The target is MG134, an uncharacterized protein from Mycoplasma genitalium, and the sequence shown may be one domain of it.

Target sequence: MSFKKIAEMMRQAERETKKKTLAFEQQAFEYNYKNGAIKITILGDLTLKSINIDPVLIDASDKVILEEMIIEATNEAVSDVKTKYDNLVEKTMPKVPGLF

Starting antibody Fv, with heavy and light chains each numbered sequentially: VH: EVQLQESGPSLVKPSQTLSLTCSVTGDSITRHGWSWIRKFPGNKLEYMGYILSRRYADYHPSLKSRISITRDTSKNQYYLQLNSVTTEDTATYYCASTSGDVWGAGTTVTVSS VL: DIVLTQSPATLSVTPGDSVSLSCRASQSVSRVLHWYQQKSHESPRLLIKYASTLMSGIPSRFSGSGSGTDFTLSINSVETEDFGMYFCQQKFDEPETFGGGTKLEIK

Predicted complex (target, then binder):
């Protein structure tokens, strides 16, 4: 395999990875926390699109627990999306014998 | 420092209702979510359910028909009620924060004739 | 229900050995996997949350790794106070479930 053909394979792989990561960044993911008590929609670029809170949880006396649940739900969603993104990049990056 | 202590009967007869209390000290029970977990003979742990607010509690599907978790903010306590017990409900019962940071010491309940 | 399978069931070691405990989930739990220690006559103690975050006051010889379905708790240079039961717990999907436990015992 010539060096020029290896270079062409690498450029095409980079274009494919960029195309897939850009598509992923616009993809929406939905997460349910505590059986739907809090529902989060987040994009692959980590933009939060919506938070839905079960109205039963909205009470001034429960402010602190509600705040902690929102933090926990958001952090779980962000962590999962980041893991999915990292897996996408890992699986689409080319493996070229002897070049690395 | 938050501390939890379970209390209630150590022996309950089949078909009766098991009632346990968790007393919370060191913080208000309105600041956290609270759960009940039990450990069967043989070291199997089961997450029974939790309470997040006066009106929001949820339970393990296998227990939903006979379990209730409630709280009393004036006493800083929350409660487990398990109806229609059988010998299979024999376990050590723990109260804990939903985060798992704080656990009670546990109370052993035997269901026997 | 998500089943957590812990292996080995029992692990016999000499103080100073380094060990790894496995927890495998029947389906992905993302990183929402926690590790507990329970010594004889004590309540469970949270060691690690979210697969790898060490709780305050837990010795640095404990570490956790993994995501999805395969998780590992590692103890670098086991000390005598480390013997006891270890449980994993998933809080990703309801009902929350625990593994069957690994008993860490002196050889």
């Amino acid at each position: 395999m010539s060096f020029k053909k290896i270079a062409e394979m690498m450029r095409q792989a980079e274009r494919e990875t960029k195309k897939k990561t850009l598509a992923f960044e616009q993809q929406a993911f939905e997460y349910n926390y505590k059986n739907g008590a809090i529902k989060i929609t987040i994009l692959g670029d980590l933009t939060l699109k919506s938070i839905n809170i079960d109205p039963v949880l909205i009470d001034a006396s429960d402010k602190v627990i509600l705040e902690e649940m929102i933090i926990e739900a958001t952090n779980e969603a962000v962590s999962d999306v980041k893991t999915k993104y990292d897996n996408l990049v890992e699986k689409t990056m080319p493996k070229v014998p002897g070049l690395f | 420092e938050v501390q939890l202590q379970e209390s209630g009967p150590s022996l309950v007869k089949p078909s009766q209702t098991l009632s346990l209390t968790c007393s919370v000290t060191g913080d208000s029970i309105t600041r956290h979510g609270w759960s009940w977990i039990r450990k069967f003979p043989g070291n199997k742990l089961e997450y029974m359910g939790y309470i997040l607010s006066r009106r929001y509690a949820d339970y393990h599907p296998s227990l939903k028909s006979r379990i209730s978790i409630t709280r009393d903010t004036s006493k800083n306590q929350y409660y487990l009620q398990l109806n229609s017990v059988t010998t299979e409900d024999t376990a050590t019962y723990y109260c804990a924060s939903t985060s798992g940071d704080v656990w009670g010491a546990g109370t052993t309940v035997t269901v026997s004739s | 229900d998500i089943v957590l399978t812990q292996s080995p069931a029992t692990l016999s070691v000499t103080p100073g050995d380094s060990v790894s405990l496995s927890c495998r989930a029947s389906q992905s739990v993302s990183r929402v996997l926690h590790w507990y220690q329970q010594k004889s006559h004590e309540s469970p103690r949270l060691l690690i949350k979210y697969a790898s975050t060490l709780m305050s006051g837990i010795p640095s010889r404990f570490s956790g790794s993994g995501s999805g379905t395969d998780f590992t708790l590692s103890i670098n240079s086991v000390e005598t106070e480390d013997f006891g039961m270890y449980f994993c717990q998933q809080k990703f999907d309801e009902p929350e479930t625990f593994g069957g436990g690994t008993k860490l015992e002196i050889k």

The target's site combines a loop around Lys34 and Asn35, a stretch from Asp54 to Asp62, and helical surface from Val64 to Thr83. All structures and binding effects here are computed, and none has been measured. Each candidate is compared with the incumbent, the best design so far.

## Candidate 1

Q: What does heavy p.Thr30Ile do?

A: Predicted affinity decreases sharply. The threonine only grazes target Ser61, Asp62 and Ile65, and the isoleucine variant cannot be placed reliably. A larger, nonpolar group may suit this partly polar edge poorly.

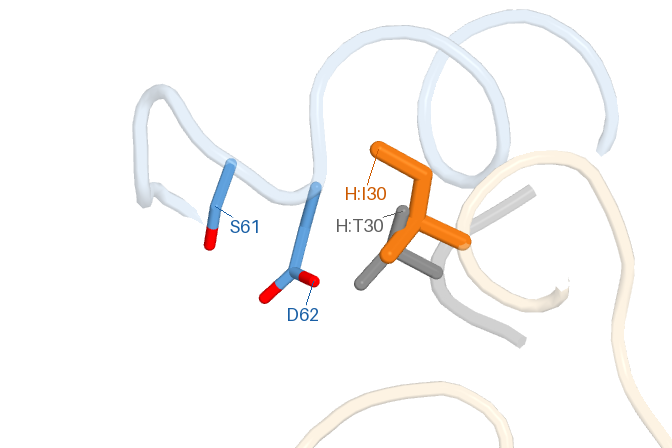
Heavy p.Thr30Ile near target Ser61 and Asp62, with the old side chain gray, the new one orange and target residues blue. Dashes in these pictures mark polar contacts in a single prediction; the text goes by what most predictions agree on, which may be fewer bonds.

## Candidate 2

Q: How does heavy p.Tyr56Leu fare?

A: It is disfavored by the calculation. The tyrosine hydrogen-bonds to the backbone of target Lys34 and rests against Ala37, Asp54, Val56 and Leu57. Leucine yields no dependable pose, perhaps because it lacks both the reach and a polar tip.

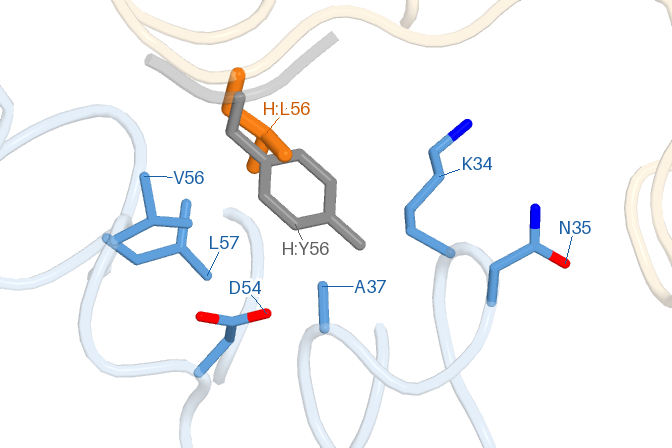
Heavy p.Tyr56Leu with target Lys34, Ala37, Asp54, Val56 and Leu57.

## Candidate 3

Q: What follows from heavy p.His32Lys?

A: Predicted affinity increases, making this the incumbent. Histidine brushes target Ile65 and Glu68, lysine brushes only Ile65, and light Glu94 loses its packing against target Lys34. These contacts do not explain the gain, though positive charge may suit the acidic surroundings.

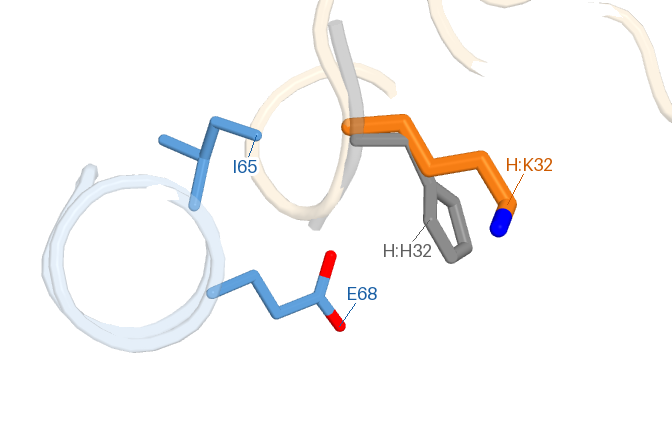
Heavy p.His32Lys beside target Ile65 and Glu68.

## Candidate 4

Q: What is the effect of heavy p.Tyr50Ile?

A: It is predicted to impair binding. Tyrosine lies against target Lys34, which isoleucine hardly reaches. Elsewhere, light Lys91 gains a salt bridge to target Glu72, while heavy Leu52 loses target Leu57 and light Tyr50 loses its hydrogen bond to target Glu76. The ring may help seat the interface.

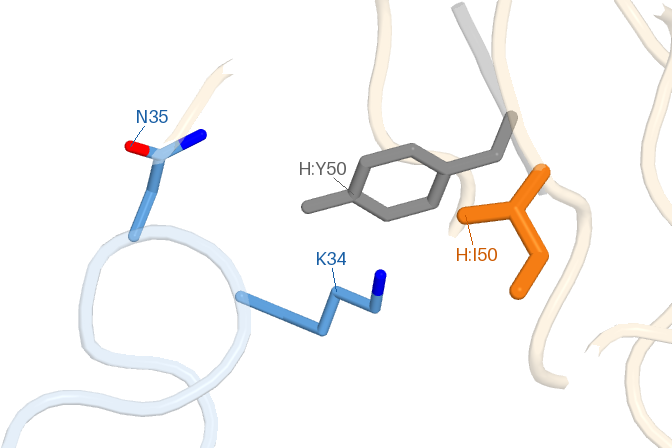
Heavy p.Tyr50Ile beside target Lys34 and Asn35.

## Candidate 5

Q: And heavy p.Leu52Glu?

A: Predicted affinity decreases. Leucine nestles against target Lys34, Leu57 and Met69. Glutamate keeps Met69 and forms a salt bridge with Lys34, but loses Leu57. The ion pair probably cannot repay the cost of placing a charge among hydrophobic side chains.

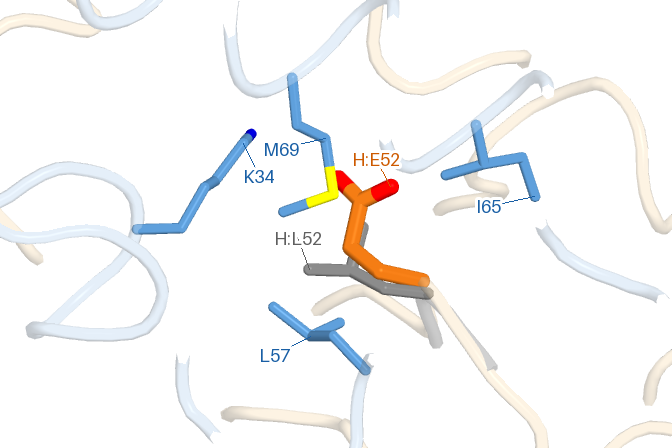
Heavy p.Leu52Glu among target Lys34, Leu57, Ile65 and Met69.

## Candidate 6

Q: What happens with heavy p.Gly33Tyr?

A: The calculation strongly disfavors it. Glycine makes glancing contact with target Ile65, and tyrosine leaves the complex without a reliable pose. There may be no room for a ring here.

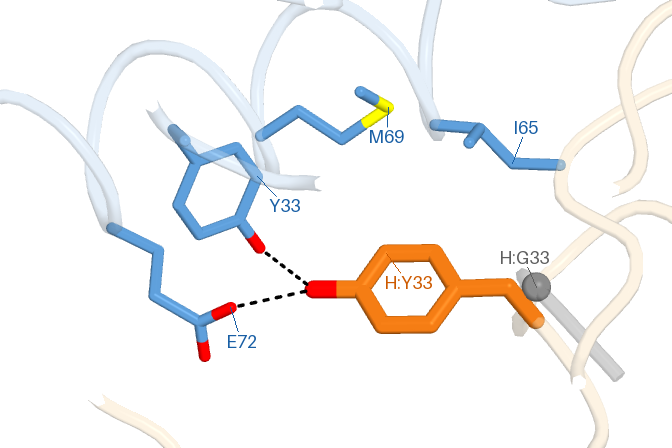
Heavy p.Gly33Tyr near target Ile65, Met69 and Glu72.

## Candidate 7

Q: How does heavy p.Asp58Pro + light p.Glu94Asp perform?

A: The pair is predicted to impair binding severely. Heavy Asp58 hydrogen-bonds to target Asn35 and light Glu94 leans on it, whereas the variant's pose is uncertain. Proline cannot make that side-chain bond and may distort the backbone, but neither change is tested alone.

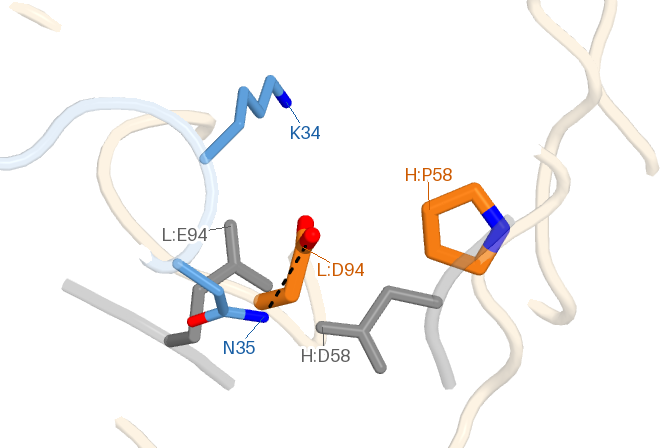
Heavy p.Asp58Pro + light p.Glu94Asp at target Lys34 and Asn35.

## Candidate 8

Q: What does heavy p.Tyr56Asn bring?

A: A large decrease in predicted affinity, with no trustworthy pose. Asparagine can form hydrogen bonds, but is probably too short to both reach the backbone of target Lys34 and cover Val56 and Leu57 as tyrosine does.

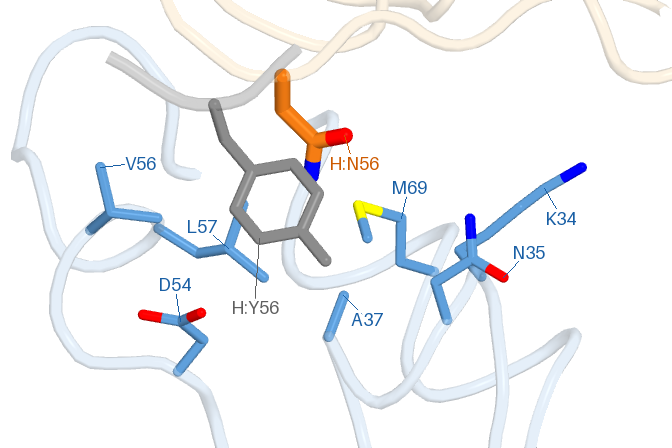
Heavy p.Tyr56Asn with target Lys34, Asn35, Asp54, Val56 and Leu57.

## Candidate 9

Q: What comes of heavy p.Arg55Ile + light p.Val32Tyr?

A: The combination is strongly disfavored by the calculation. Heavy Arg55 rests on target Val56 and light Val32 on target Glu76, while the variant has no settled placement. Tyrosine might crowd the helix, though either change could be responsible.

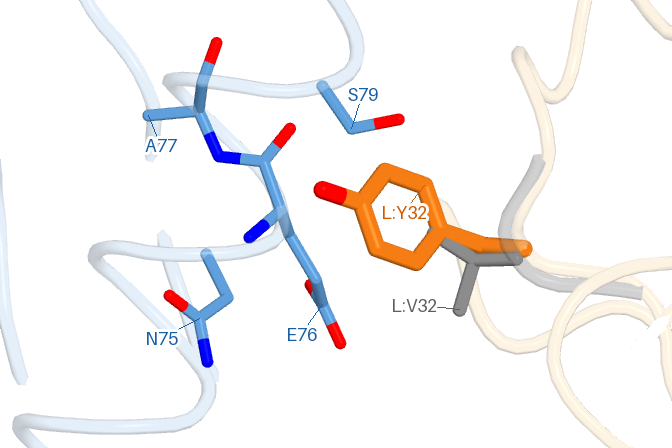
Light p.Val32Tyr, laid onto the incumbent's pose, near target Asn75, Glu76 and Ser79.

## Candidate 10

Q: What about heavy p.Arg55Tyr?

A: Predicted affinity is essentially unchanged, and the incumbent stays. Both side chains lie against target Val56, suggesting that this contact does not need a positive charge.

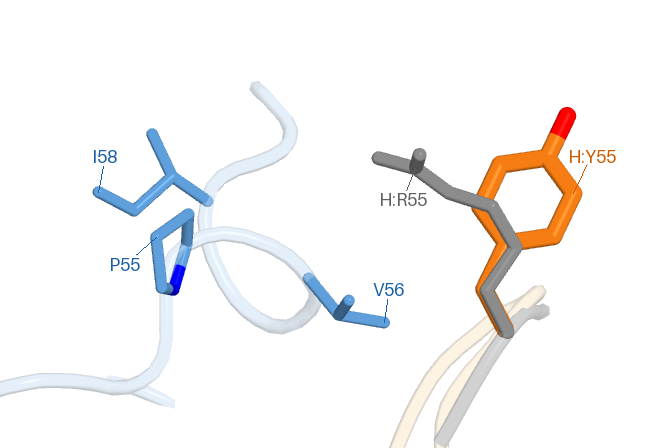
Heavy p.Arg55Tyr beside target Pro55, Val56 and Ile58.

## Candidate 11

Q: How does heavy p.Arg54Lys + light p.Glu94Asp fare?

A: The pair is favored by the calculation, and both changes carry forward. Heavy Arg54 only skims target Asp59 and Asp62 in the incumbent, whereas lysine makes a backbone hydrogen bond with Asp62. Light Asp94 keeps glutamate's packing on target Asn35 and adds a hydrogen bond to its backbone. Light Tyr50 also gains one to target Glu72.

Neither change can take sole credit. The result does suggest that proline was the liability in candidate 7.

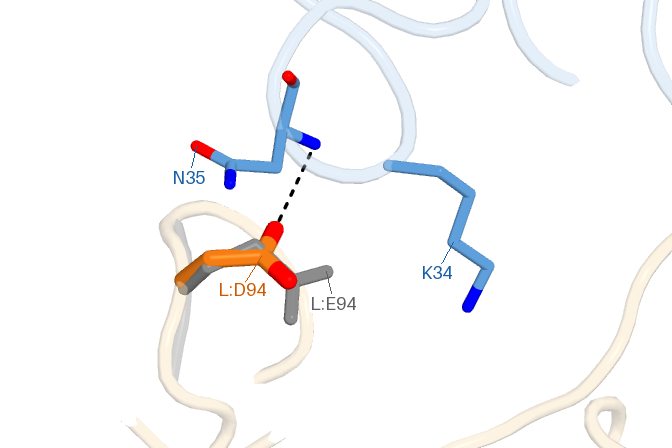
Light p.Glu94Asp beside target Lys34 and Asn35.

## Candidate 12

Q: What does light p.Arg31Ile do?

A: Predicted affinity decreases. Arginine scarcely meets target Ser79 and Thr83, while isoleucine packs against Ser79. The closer contact does not explain the loss, but giving up positive charge near an acidic helix might.

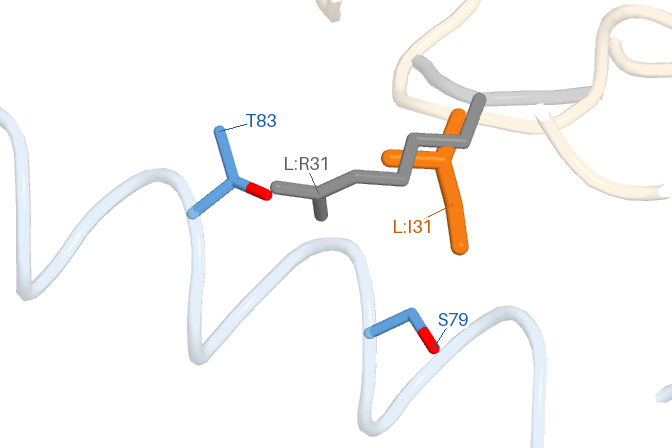
Light p.Arg31Ile near target Ser79 and Thr83.

## Candidate 13

Q: What results from heavy p.Tyr56Ser + light p.Ser30Lys?

A: Predicted affinity decreases steeply, and no reliable pose emerges. In the incumbent, heavy Tyr56 covers target Ala37, Asp54, Val56 and Leu57, and light Ser30 hydrogen-bonds to target Asp80. Earlier shortenings of heavy Tyr56 make serine a plausible cause, leaving the lysine's own effect unknown.

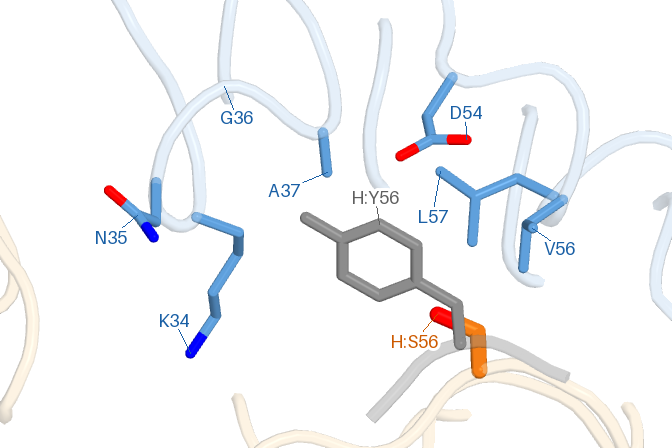
Heavy p.Tyr56Ser with target Lys34, Ala37, Asp54, Val56 and Leu57.

## Candidate 14

Q: What is the effect of heavy p.Ser53Gly?

A: It is predicted to improve binding and joins the incumbent. Serine hydrogen-bonds to the backbone of target Val56 and contacts Leu57, while glycine merely brushes Asp62 and Ile65. However, heavy Tyr56 gains a hydrogen bond to the backbone of target Asn35, and heavy Asp58 now packs against that asparagine. Glycine may let the loop settle in a way that helps its neighbors.

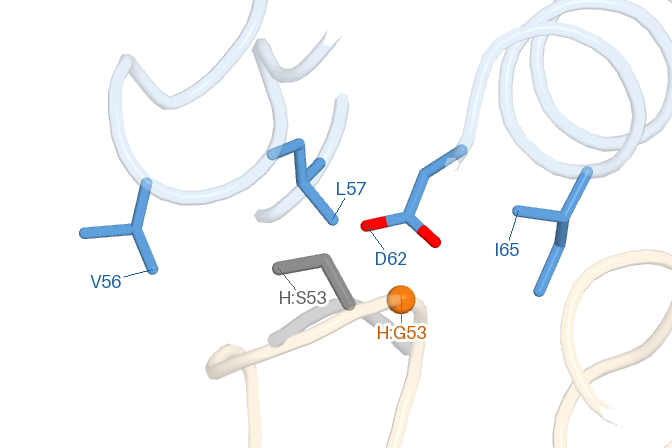
Heavy p.Ser53Gly among target Val56, Leu57, Asp62 and Ile65.

## Candidate 15

Q: How does heavy p.Tyr56Arg compare?

A: Predicted affinity holds about level, so tyrosine stays. Arginine keeps the hydrogen bonds to the backbone of target Lys34 and Asn35, loses the one to Ala37, and still packs against Ala37, Val56 and Leu57. It also forms a salt bridge with target Asp54. Length and a hydrogen-bonding tip thus seem to matter more than aromaticity.

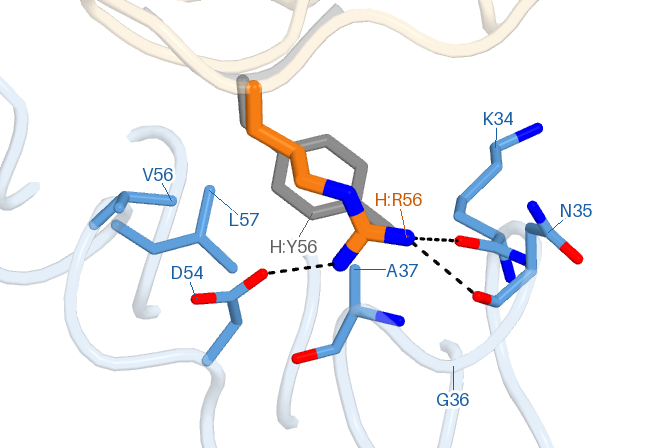
Heavy p.Tyr56Arg with target Lys34, Asn35, Ala37, Asp54, Val56 and Leu57.

## Candidate 16

Q: What follows from heavy p.Lys54Asn + light p.Asp94Asn?

A: The pair is predicted to impair binding greatly, and its pose is unresolved. In the incumbent, heavy Lys54 has a salt bridge to target Asp59 and a backbone hydrogen bond with Asp62, while light Asp94 bonds to the backbone of target Asn35. Both changes remove a charge, and either loss could matter.

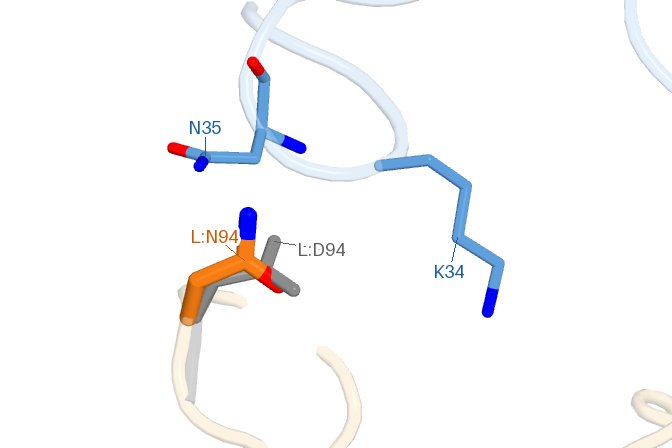
Light p.Asp94Asn, laid onto the incumbent's pose, beside target Lys34 and Asn35.

## The resulting design

Candidate 14 is the best overall, carrying heavy p.His32Lys + p.Ser53Gly + p.Arg54Lys and light p.Glu94Asp. Its predicted affinity is far higher than that of the starting design, and its interface is modelled with confidence.

Final sequences: VH: EVQLQESGPSLVKPSQTLSLTCSVTGDSITRKGWSWIRKFPGNKLEYMGYILGKRYADYHPSLKSRISITRDTSKNQYYLQLNSVTTEDTATYYCASTSGDVWGAGTTVTVSS VL: DIVLTQSPATLSVTPGDSVSLSCRASQSVSRVLHWYQQKSHESPRLLIKYASTLMSGIPSRFSGSGSGTDFTLSINSVETEDFGMYFCQQKFDDPETFGGGTKLEIK

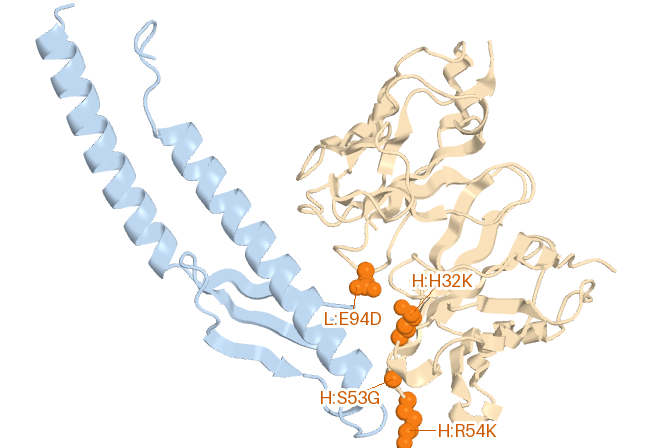
The final complex, with the target pale blue, the binder pale orange and side chains that differ from the start as orange spheres.

## What the target wants

The predictions favor a long, hydrogen-bonding side chain at heavy 56, tyrosine or arginine, spanning the target's Lys34 loop and its Val56 and Leu57 patch. They prefer tyrosine at heavy 50 against target Lys34, hydrophobic leucine at heavy 52, glycine at heavy 33 and 53, and lysine at heavy 32.

Complementary charges and hydrogen bonds surround this core, though their separate contributions are untested. Heavy Lys54 and Arg71 pair with target Asp59 and Asp62 respectively. Heavy Asp58 and light Asp94 hold target Asn35, and light Glu96 pairs with target Lys34. On the target's helix, light Tyr50 bonds to Glu72 and Glu76, and light Ser30 to Asp80.

The calculation disfavors shorter side chains at heavy 56, glutamate at heavy 52, a ring at heavy 33, isoleucine at heavy 30, heavy 50 or light 31, and neutralizing heavy 54 and light 94 together. A new salt bridge or closer contact is not enough by itself to raise predicted affinity.